Tuning an antibody Fv against a Hyphomicrobiales protein

An arginine extends from a helix of our target, a putative DNA-binding protein from Hyphomicrobiales, and hydrogen-bonds to the backbone of an antibody's CDR-H3 loop. The structures and binding effects described here all come from computational prediction, and none has been measured.

Target sequence: MQTINWNKAAIRKVSVRLDGHATSFSLEQPFLDILKTMAQNRKIAFARLVAQIDESRPAHINLSSALRLAVLESLTKHIASPAVNH

Starting Fv: VH: QVQLVQSGAEVKKPGASVKVSCKASGYTFNGPAMHWVRQAPGQGLEWMGHIAPNRGYIKYAPRLQDRVTMTRDTSTSTVYMELSSLRSEDTAVYYCARPNDIFDEDPGPFAYWGQGTTVTVSS VL: DVVMTQSPLSLPVTLGQPASISCKSSQSLQDEDGYNDLNWFQQRPGQSPRRLIYKASYRSSGVPDRFSGSGSGTDFTLKISRVEAEDVGVYYCMQDLETPYTFGQGTRLEIK

The predicted pose of the binder on its target:
């Protein structure tokens, strides 16, 4: 039976810089790992992926929340991709 | 599919302003920045700047920053580029362009282009 | 600003023969993760530009495999292994490492 690995709750503070603009955020390591995989799959630097999400988010949504939502959307897009077309 | 549809051709006199629109449709994640690129007759491509639609972050090319204004209307998925104090050298085709959605596997800049808007500046 | 220099500016090619276009940047286009922020666009007569290659060497969807990109740092090449009539147009390199994003002057490919 699969259980939650509570050791993954560790928060990491990360800073990125793009075009002279510094951005920082804090996230649990599993979210960071998925974001780095997302950047790799898209062949862009991690900092550029973070900057793209930061630029796109509504002003009332903080960056860490936007990053978690981006990870969630990435994962649910795979779930919502229908096996459907048989 | 993502489509970028621009407003129609414009003829202007020197000193006037022009406002070109670019309406986006057919994508699953709103938010990628919209860029503007122009091409004078017989010339190459010049990046003018970009606007991030949700936060309104804007970056202009330094050569144009005193004359260009980019705005957006998120409710209609439309961005605008206004160029003021027009000169004859501003005669060009003006394009909007944007990257793929961040969830698509075919990333990179300027994956989608509008059809172009011809702006002619003449006396 | 990063200056992008293409050569040749005019490229007449016989149908079925290979073509090669060079692009040089005034500074390295490598980002901190080692990707080269260099892109290639094709503009057919009367049309909007179309992206062919991103990150120096990755083909965009729908682009025929006769197009390939290579290079790193400051020196980049677009190759067409076997030119077809539909390849007529102007080819631009572009860097998106830093703003302002800048294009090469363009290379006009023609069938001779």
């Amino acid at each position: 039976m699969q259980t939650i690995n509570w050791n993954k709750a560790a928060i990491r503070k990360v800073s990125v810089r793009l075009d002279g603009h510094a951005t920082s955020f804090s996230l649990e390591q599993p979210f960071l790992d998925i974001l780095k995989t997302m950047a790799q799959n898209r062949k862009i630097a991690f900092a550029r992926l973070v900057a793209q999400i930061d630029e796109s988010r509504p002003a009332h949504i903080n960056l860490s929340s936007a990053l978690r939502l981006a990870v969630l959307e990435s994962l649910t897009k795979h779930i919502a991709s229908p096996a459907v077309n048989h | 599919q993502v489509q970028l549809v621009q407003s129609g051709a414009e003829v202007k006199k020197p000193g006037a302003s022009v406002k070109v629109s670019c309406k986006a449709s057919g994508y699953t994640f709103n938010g990628p920045a919209m860029h503007w690129v122009r091409q004078a007759p017989g010339q190459g491509l010049e990046w003018m700047g970009h606007i991030a639609p949700n936060r309104g972050y804007i970056k202009y090319a330094p050569r144009l920053q005193d004359r260009v204004t980019m705005t957006r209307d998120t409710s209609t998925s439309t961005v605008y580029m206004e160029l003021s104090s027009l000169r004859s050298e501003d005669t060009a085709v003006y394009y909007c362009a944007r990257p793929n959605d961040i969830f698509d596997e075919d990333p990179g800049p300027f994956a989608y282009w509008g059809q172009g808007t011809t702006v002619t500046v003449s006396s | 600003d990063v200056v992008m220099t293409q050569s040749p500016l005019s490229l007449p090619v016989t149908l079925g023969q290979p073509a090669s276009i060079s692009c040089k940047s005034s500074q390295s286009l490598q980002d901190e993760d080692g990707y080269n922020d260099l892109n290639w666009f094709q503009q057919r007569p009367g049309q909007s530009p179309r992206r062919l290659i991103y990150k120096a060497s990755y083909r965009s969807s729908g682009v025929p495999d006769r197009f390939s990109g290579s290079g790193s740092g400051t020196d980049f090449t677009l190759k067409i292994s076997r030119v077809e009539a539909e390849d007529v147009g102007v080819y631009y390199c572009m860097q998106d490492l830093e703003t302002p994003y800048t294009f090469g002057q363009g290379t006009r490919l023609e069938i001779k």

That arginine is R42. Antibody residues are marked HC (heavy chain) or LC (light chain), and unmarked residues belong to the target. Numbering is sequential along each chain. Each variant is made from and compared with the reference, the best design so far.

Problem: What do HC F103M in CDR-H3 and LC Y58W in CDR-L2 do?

Solution: Predicted affinity is about the same, so the start remains the reference. The methionine keeps contact with E73 and S74 but loses A70 and K77, while the tryptophan rests against K43 as the tyrosine did. Both positions seem to tolerate another large hydrophobic side chain.

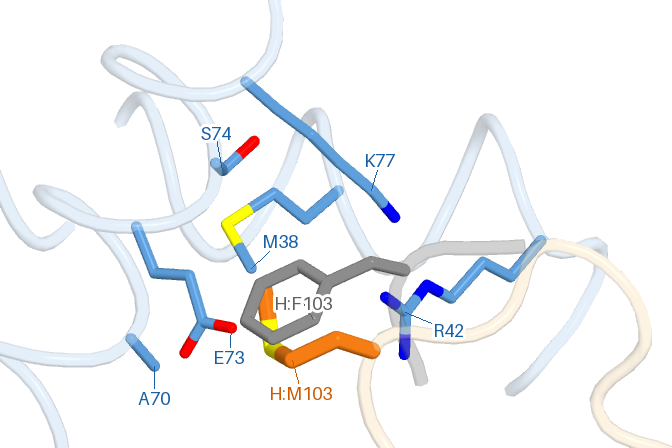
HC F103M, with the old side chain gray, the new one orange, and target residues including A70, E73, S74 and K77 blue. Here and below, any dashes link polar atoms that lie close in one sampled model; the text goes by what most predictions agree on, which may be fewer bonds.

Problem: How does HC I102L fare with LC K55N?

Solution: The pair is predicted to boost binding and becomes the reference. The CDR-H3 leucine trades Q52 for the more hydrophobic L49, keeping I53 and its backbone bond to R42. In CDR-L2, asparagine hydrogen-bonds to the K43 backbone and removes a positive charge near R48. Better packing, less repulsion or both could be responsible.

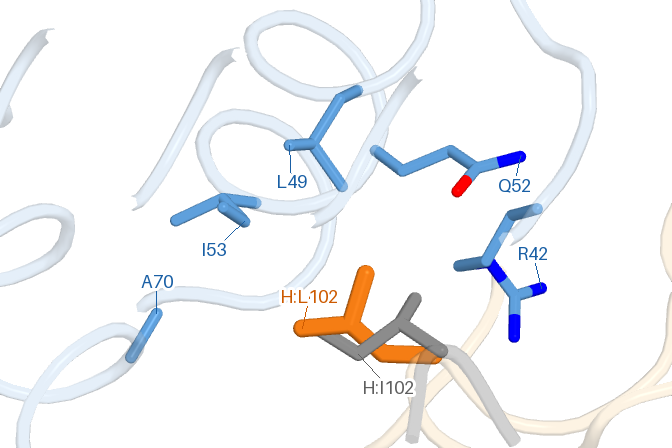
HC I102L with target R42, L49, Q52 and I53.

Problem: What about HC D104N in CDR-H3 with LC D31L in CDR-L1?

Solution: Predicted affinity is lower, and neither edit is kept. The leucine touches A45 as the aspartate did, but HC 104 and HC D101 lose their backbone bonds to R42. A negative charge may help hold this loop against the arginine, though the leucine could share the blame.

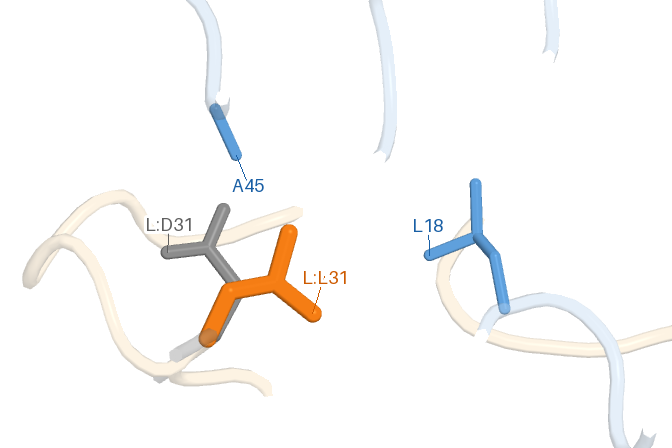
LC D31L with target L18 and A45.

Problem: What does HC D104E do alone?

Solution: It is predicted to boost binding and is carried forward. Glutamate keeps the charge and the backbone bond to R42, and the HC D106 backbone now bonds to R42 too. Elsewhere, D19 gains a salt bridge from HC K59 and a hydrogen bond from LC T99. The longer acid may let the whole interface settle more favorably.

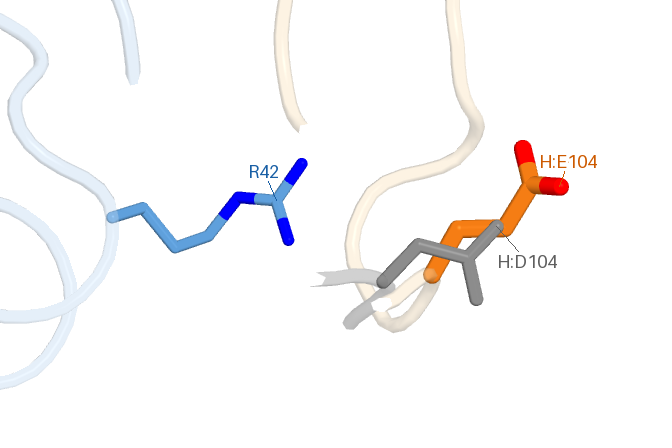
HC D104E with target R42.

Problem: What happens with HC E104Q and HC P107Y, both in CDR-H3?

Solution: They are predicted to diminish binding, so the reference stands. Tyrosine gives up the proline's contact with R42 for I44 and Q52, while HC 101, 104 and 106 lose their backbone bonds to R42. A new hydrogen bond to Q52 apparently cannot compensate.

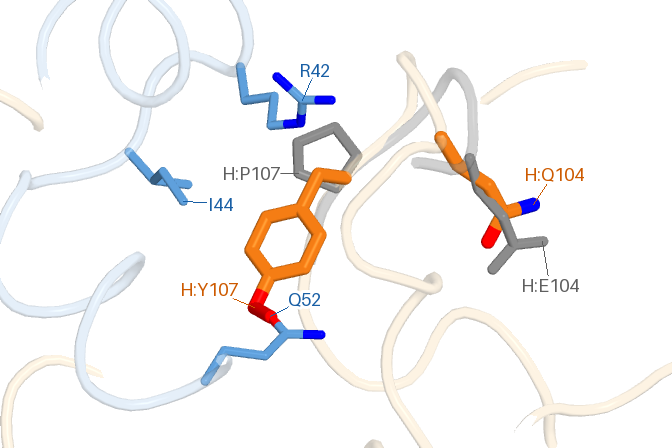
HC P107Y and HC E104Q with target R42, I44 and Q52.

Problem: How does HC P107D compare with the reference?

Solution: Predicted affinity is much lower, and proline stays. The aspartate forms a salt bridge with R42, yet the backbone bonds from HC D101, E104 and D106 to that arginine vanish. Proline's rigid ring probably supports the loop shape those bonds require.

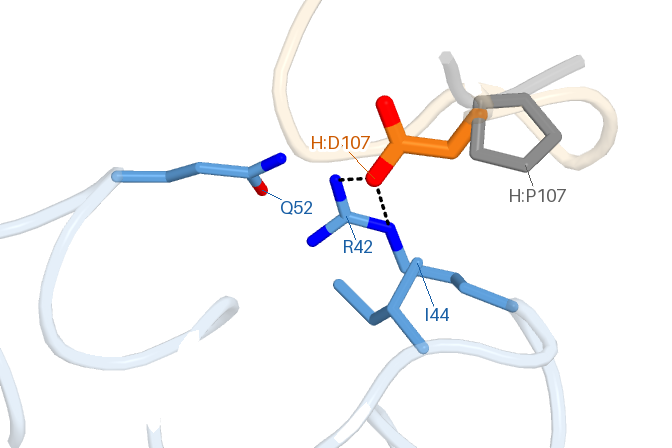
HC P107D with target R42, I44 and Q52.

Problem: What follows from HC N54V in CDR-H2 and LC T99R in CDR-L3?

Solution: This variant has lower predicted affinity and is set aside. Valine touches P58 but cannot make the asparagine's hydrogen bond to the S56 backbone. Arginine replaces the threonine's close hydrogen bonding to D19 with salt bridges to D19 and E55. The small polar residues may simply fit better, though the edits cannot be separated.

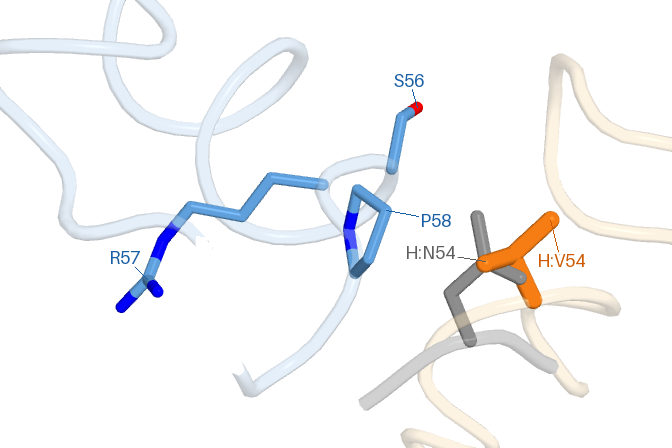
HC N54V with target S56, R57 and P58.

Problem: What if CDR-L2 takes LC N55K and LC Y58N?

Solution: Predicted affinity is lower, leaving the reference in place. Lysine loses the bond to the K43 backbone and returns a positive charge near R48, while the asparagine at LC 58 swaps packing against K43 for a hydrogen bond. Repulsion from R48 would fit both this result and the earlier LC K55N variant.

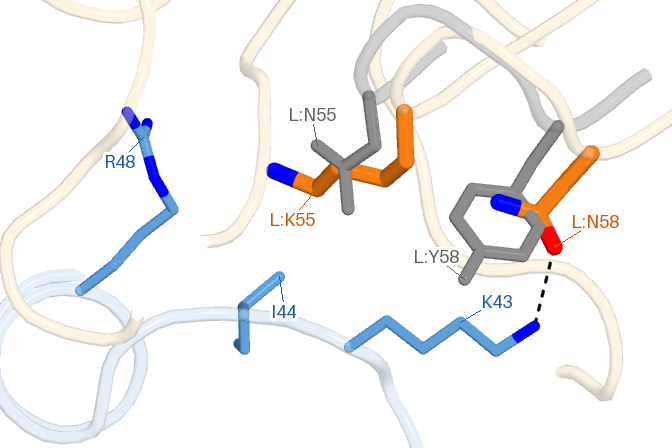
LC N55K and LC Y58N with target K43, I44 and R48.

Problem: How do HC R55F in CDR-H2 and LC D31L work together?

Solution: They are predicted to diminish binding and are dropped. The arginine made a salt bridge and a hydrogen bond with D54, whereas phenylalanine finds no lasting partner. Leucine leans on A45, and the salt bridge from HC K59 to D19 disappears. Both variants containing LC D31L have fallen behind, but neither isolates it.

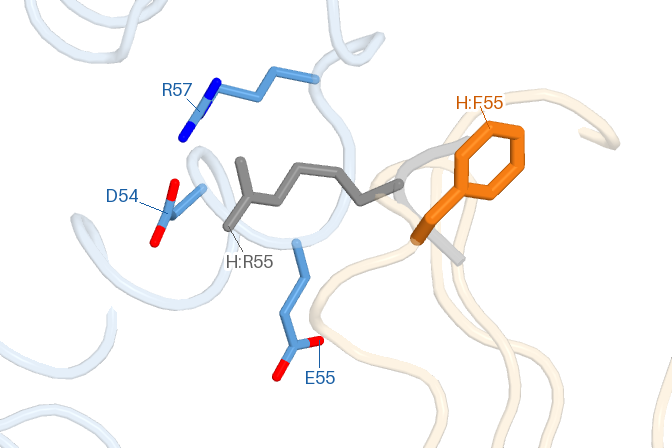
HC R55F with target D54, E55 and R57.

Problem: What is the effect of HC F103G?

Solution: Predicted affinity is lower, so phenylalanine stays. Its ring lies across a helical patch of M38, A70, E73, S74 and K77, which glycine has no side chain to cover. Since methionine was tolerated, hydrophobic bulk seems to matter more than the ring itself.

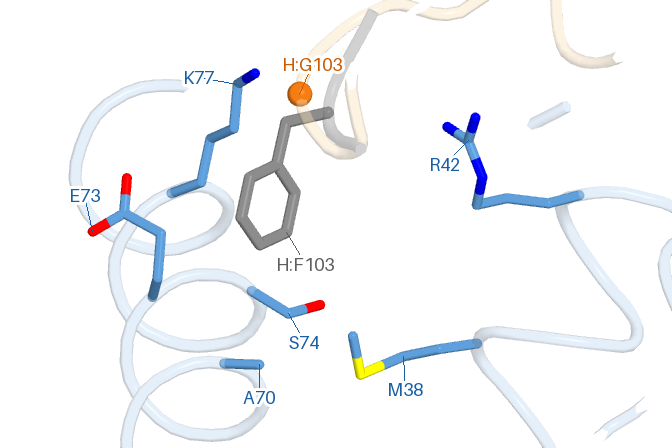
HC F103G with target M38, A70, E73, S74 and K77.

Problem: What do LC D96L and LC Y101F do in CDR-L3?

Solution: They are predicted to diminish binding sharply, and neither is kept. The aspartate held R48 through a salt bridge and a backbone hydrogen bond, but leucine only grazes it. LC 101 has little target contact as either residue, so the lost acid is the likelier cause.

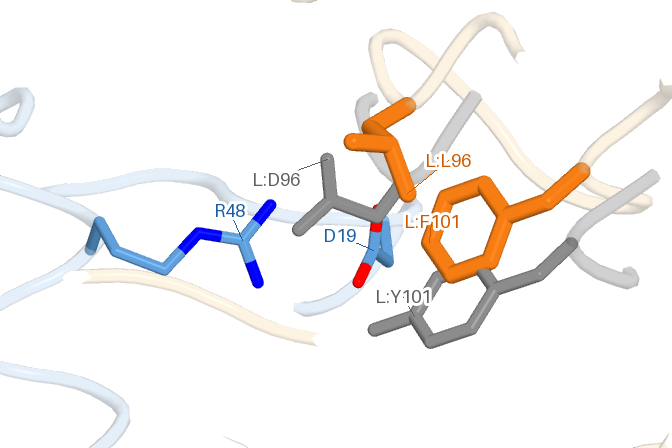
LC D96L and LC Y101F with target D19 and R48.

Problem: What happens when HC E104K reverses a charge in CDR-H3?

Solution: Predicted affinity is lower, and glutamate remains. Lysine keeps its own backbone bond to R42, but HC D101 loses its bond and HC K59 no longer pairs with D19. Together with the asparagine and glutamine variants, this suggests that an acid suits this position near R42.

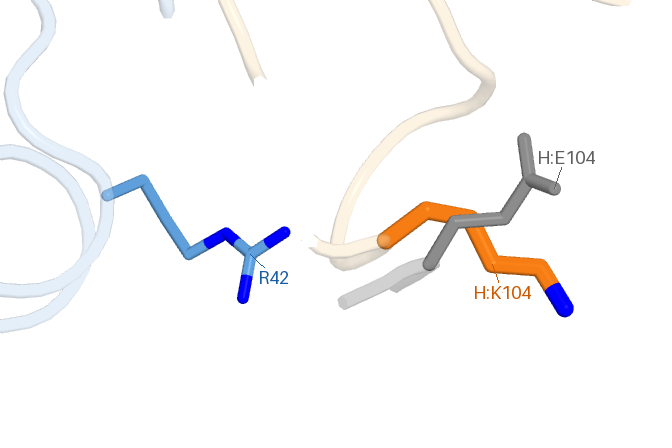
HC E104K with target R42.

Problem: How do HC H50R and HC R55P fare in CDR-H2?

Solution: Predicted affinity is higher, making this variant the reference. The edited residues' own contacts explain little: HC 50 goes from brushing E55 to brushing D19, and proline gives up the bonds to D54, though it also removes a positive charge near R57. Nearby, the HC A33 backbone gains a bond to E55, HC P53 meets S56, and HC N54 switches from the S56 backbone to that of D54. The loop may sit better, but the HC R55F variant showed some of the same shifts, so the cause is uncertain.

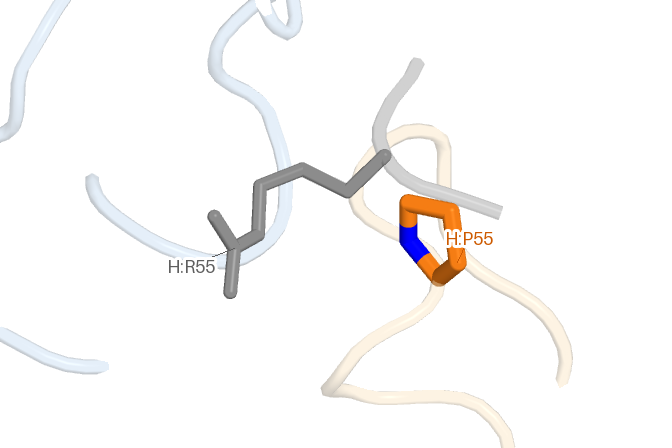
HC R55P, with the old binder laid onto the new pose and no target residue close enough to draw.

Problem: What about LC N55D with LC L97P in CDR-L3?

Solution: Predicted affinity is essentially unchanged, and the reference holds. Aspartate loses the bond to the K43 backbone, while proline nestles against L18 and R48, where leucine had only skimmed R48. LC E98 also approaches the like-charged D19. Gains and losses may cancel.

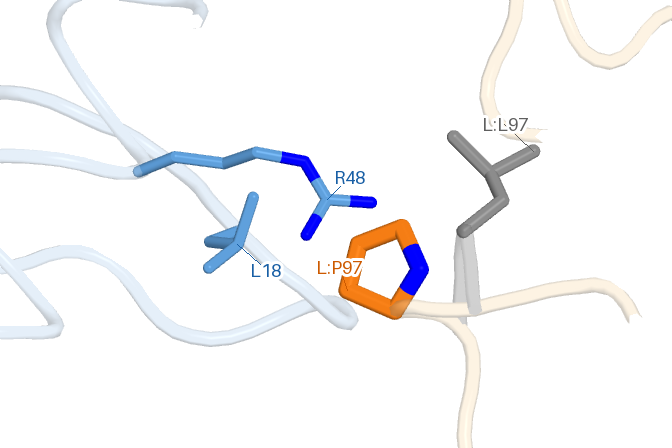
LC L97P with target L18 and R48, the old binder laid onto the new pose.

Problem: What comes of HC N30D in CDR-H1 with HC F103Y?

Solution: The pair is predicted to diminish binding and is not kept. HC 30 has only a glancing contact with S56 either way. Tyrosine hydrogen-bonds to the A70 backbone but loses M38 and S74, and the loop loses backbone bonds from HC N100 to Q52 and HC D106 to R42. Accommodating the hydroxyl may pull the ring out of place.

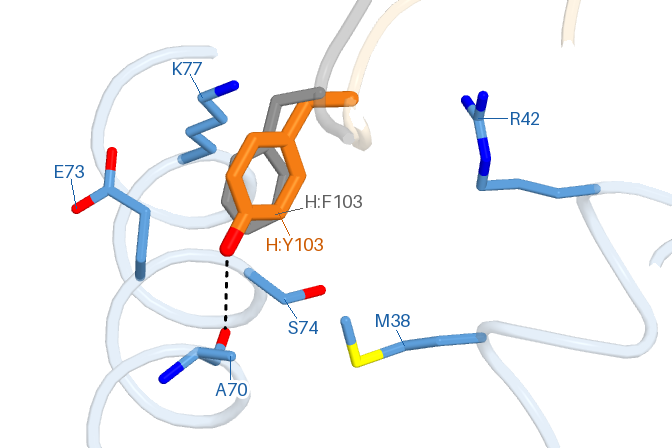
HC F103Y with target M38, A70, E73 and S74.

The best design overall carries HC H50R, HC R55P, HC I102L, HC D104E and LC K55N. Its predicted affinity is much higher than the start's, and its interface is modelled with confidence.

Final Fv: VH: QVQLVQSGAEVKKPGASVKVSCKASGYTFNGPAMHWVRQAPGQGLEWMGRIAPNPGYIKYAPRLQDRVTMTRDTSTSTVYMELSSLRSEDTAVYYCARPNDLFEEDPGPFAYWGQGTTVTVSS VL: DVVMTQSPLSLPVTLGQPASISCKSSQSLQDEDGYNDLNWFQQRPGQSPRRLIYNASYRSSGVPDRFSGSGSGTDFTLKISRVEAEDVGVYYCMQDLETPYTFGQGTRLEIK

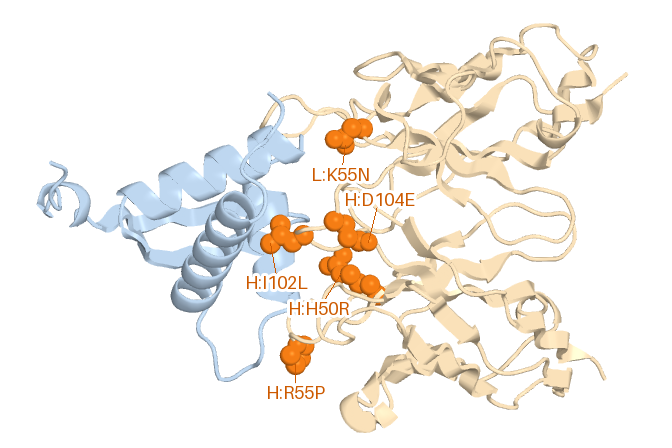
The whole final complex, with the target pale blue, the binder pale orange and side chains that differ from the start as orange spheres.

The predictions favor a CDR-H3 whose backbone gathers around R42, through HC 101, 102, 104 and 106. That arrangement does best with glutamate at HC 104 and proline at HC 107. The same loop supplies hydrophobic packing, with HC L102 against L49 and I53 and a large nonpolar residue at HC 103 over the patch around A70.

Along the basic stretch from K43 to R48, the predictions favor an acid at LC 96 and an asparagine, or possibly an acid, at LC 55. Near the target's acids, they favor small hydrogen-bonding residues: HC N54 at D54 and E55, and LC T99 at D19. These preferences rest on paired edits, as does the one for HC R50 with HC P55, so they are less certain.

The changes to avoid, on these predictions, are a positive charge at HC 104 or LC 55, glycine and perhaps tyrosine at HC 103, and loss of the acid at LC 96. A new salt bridge to R42 is also expected to be a poor trade if it costs the loop's backbone hydrogen bonds.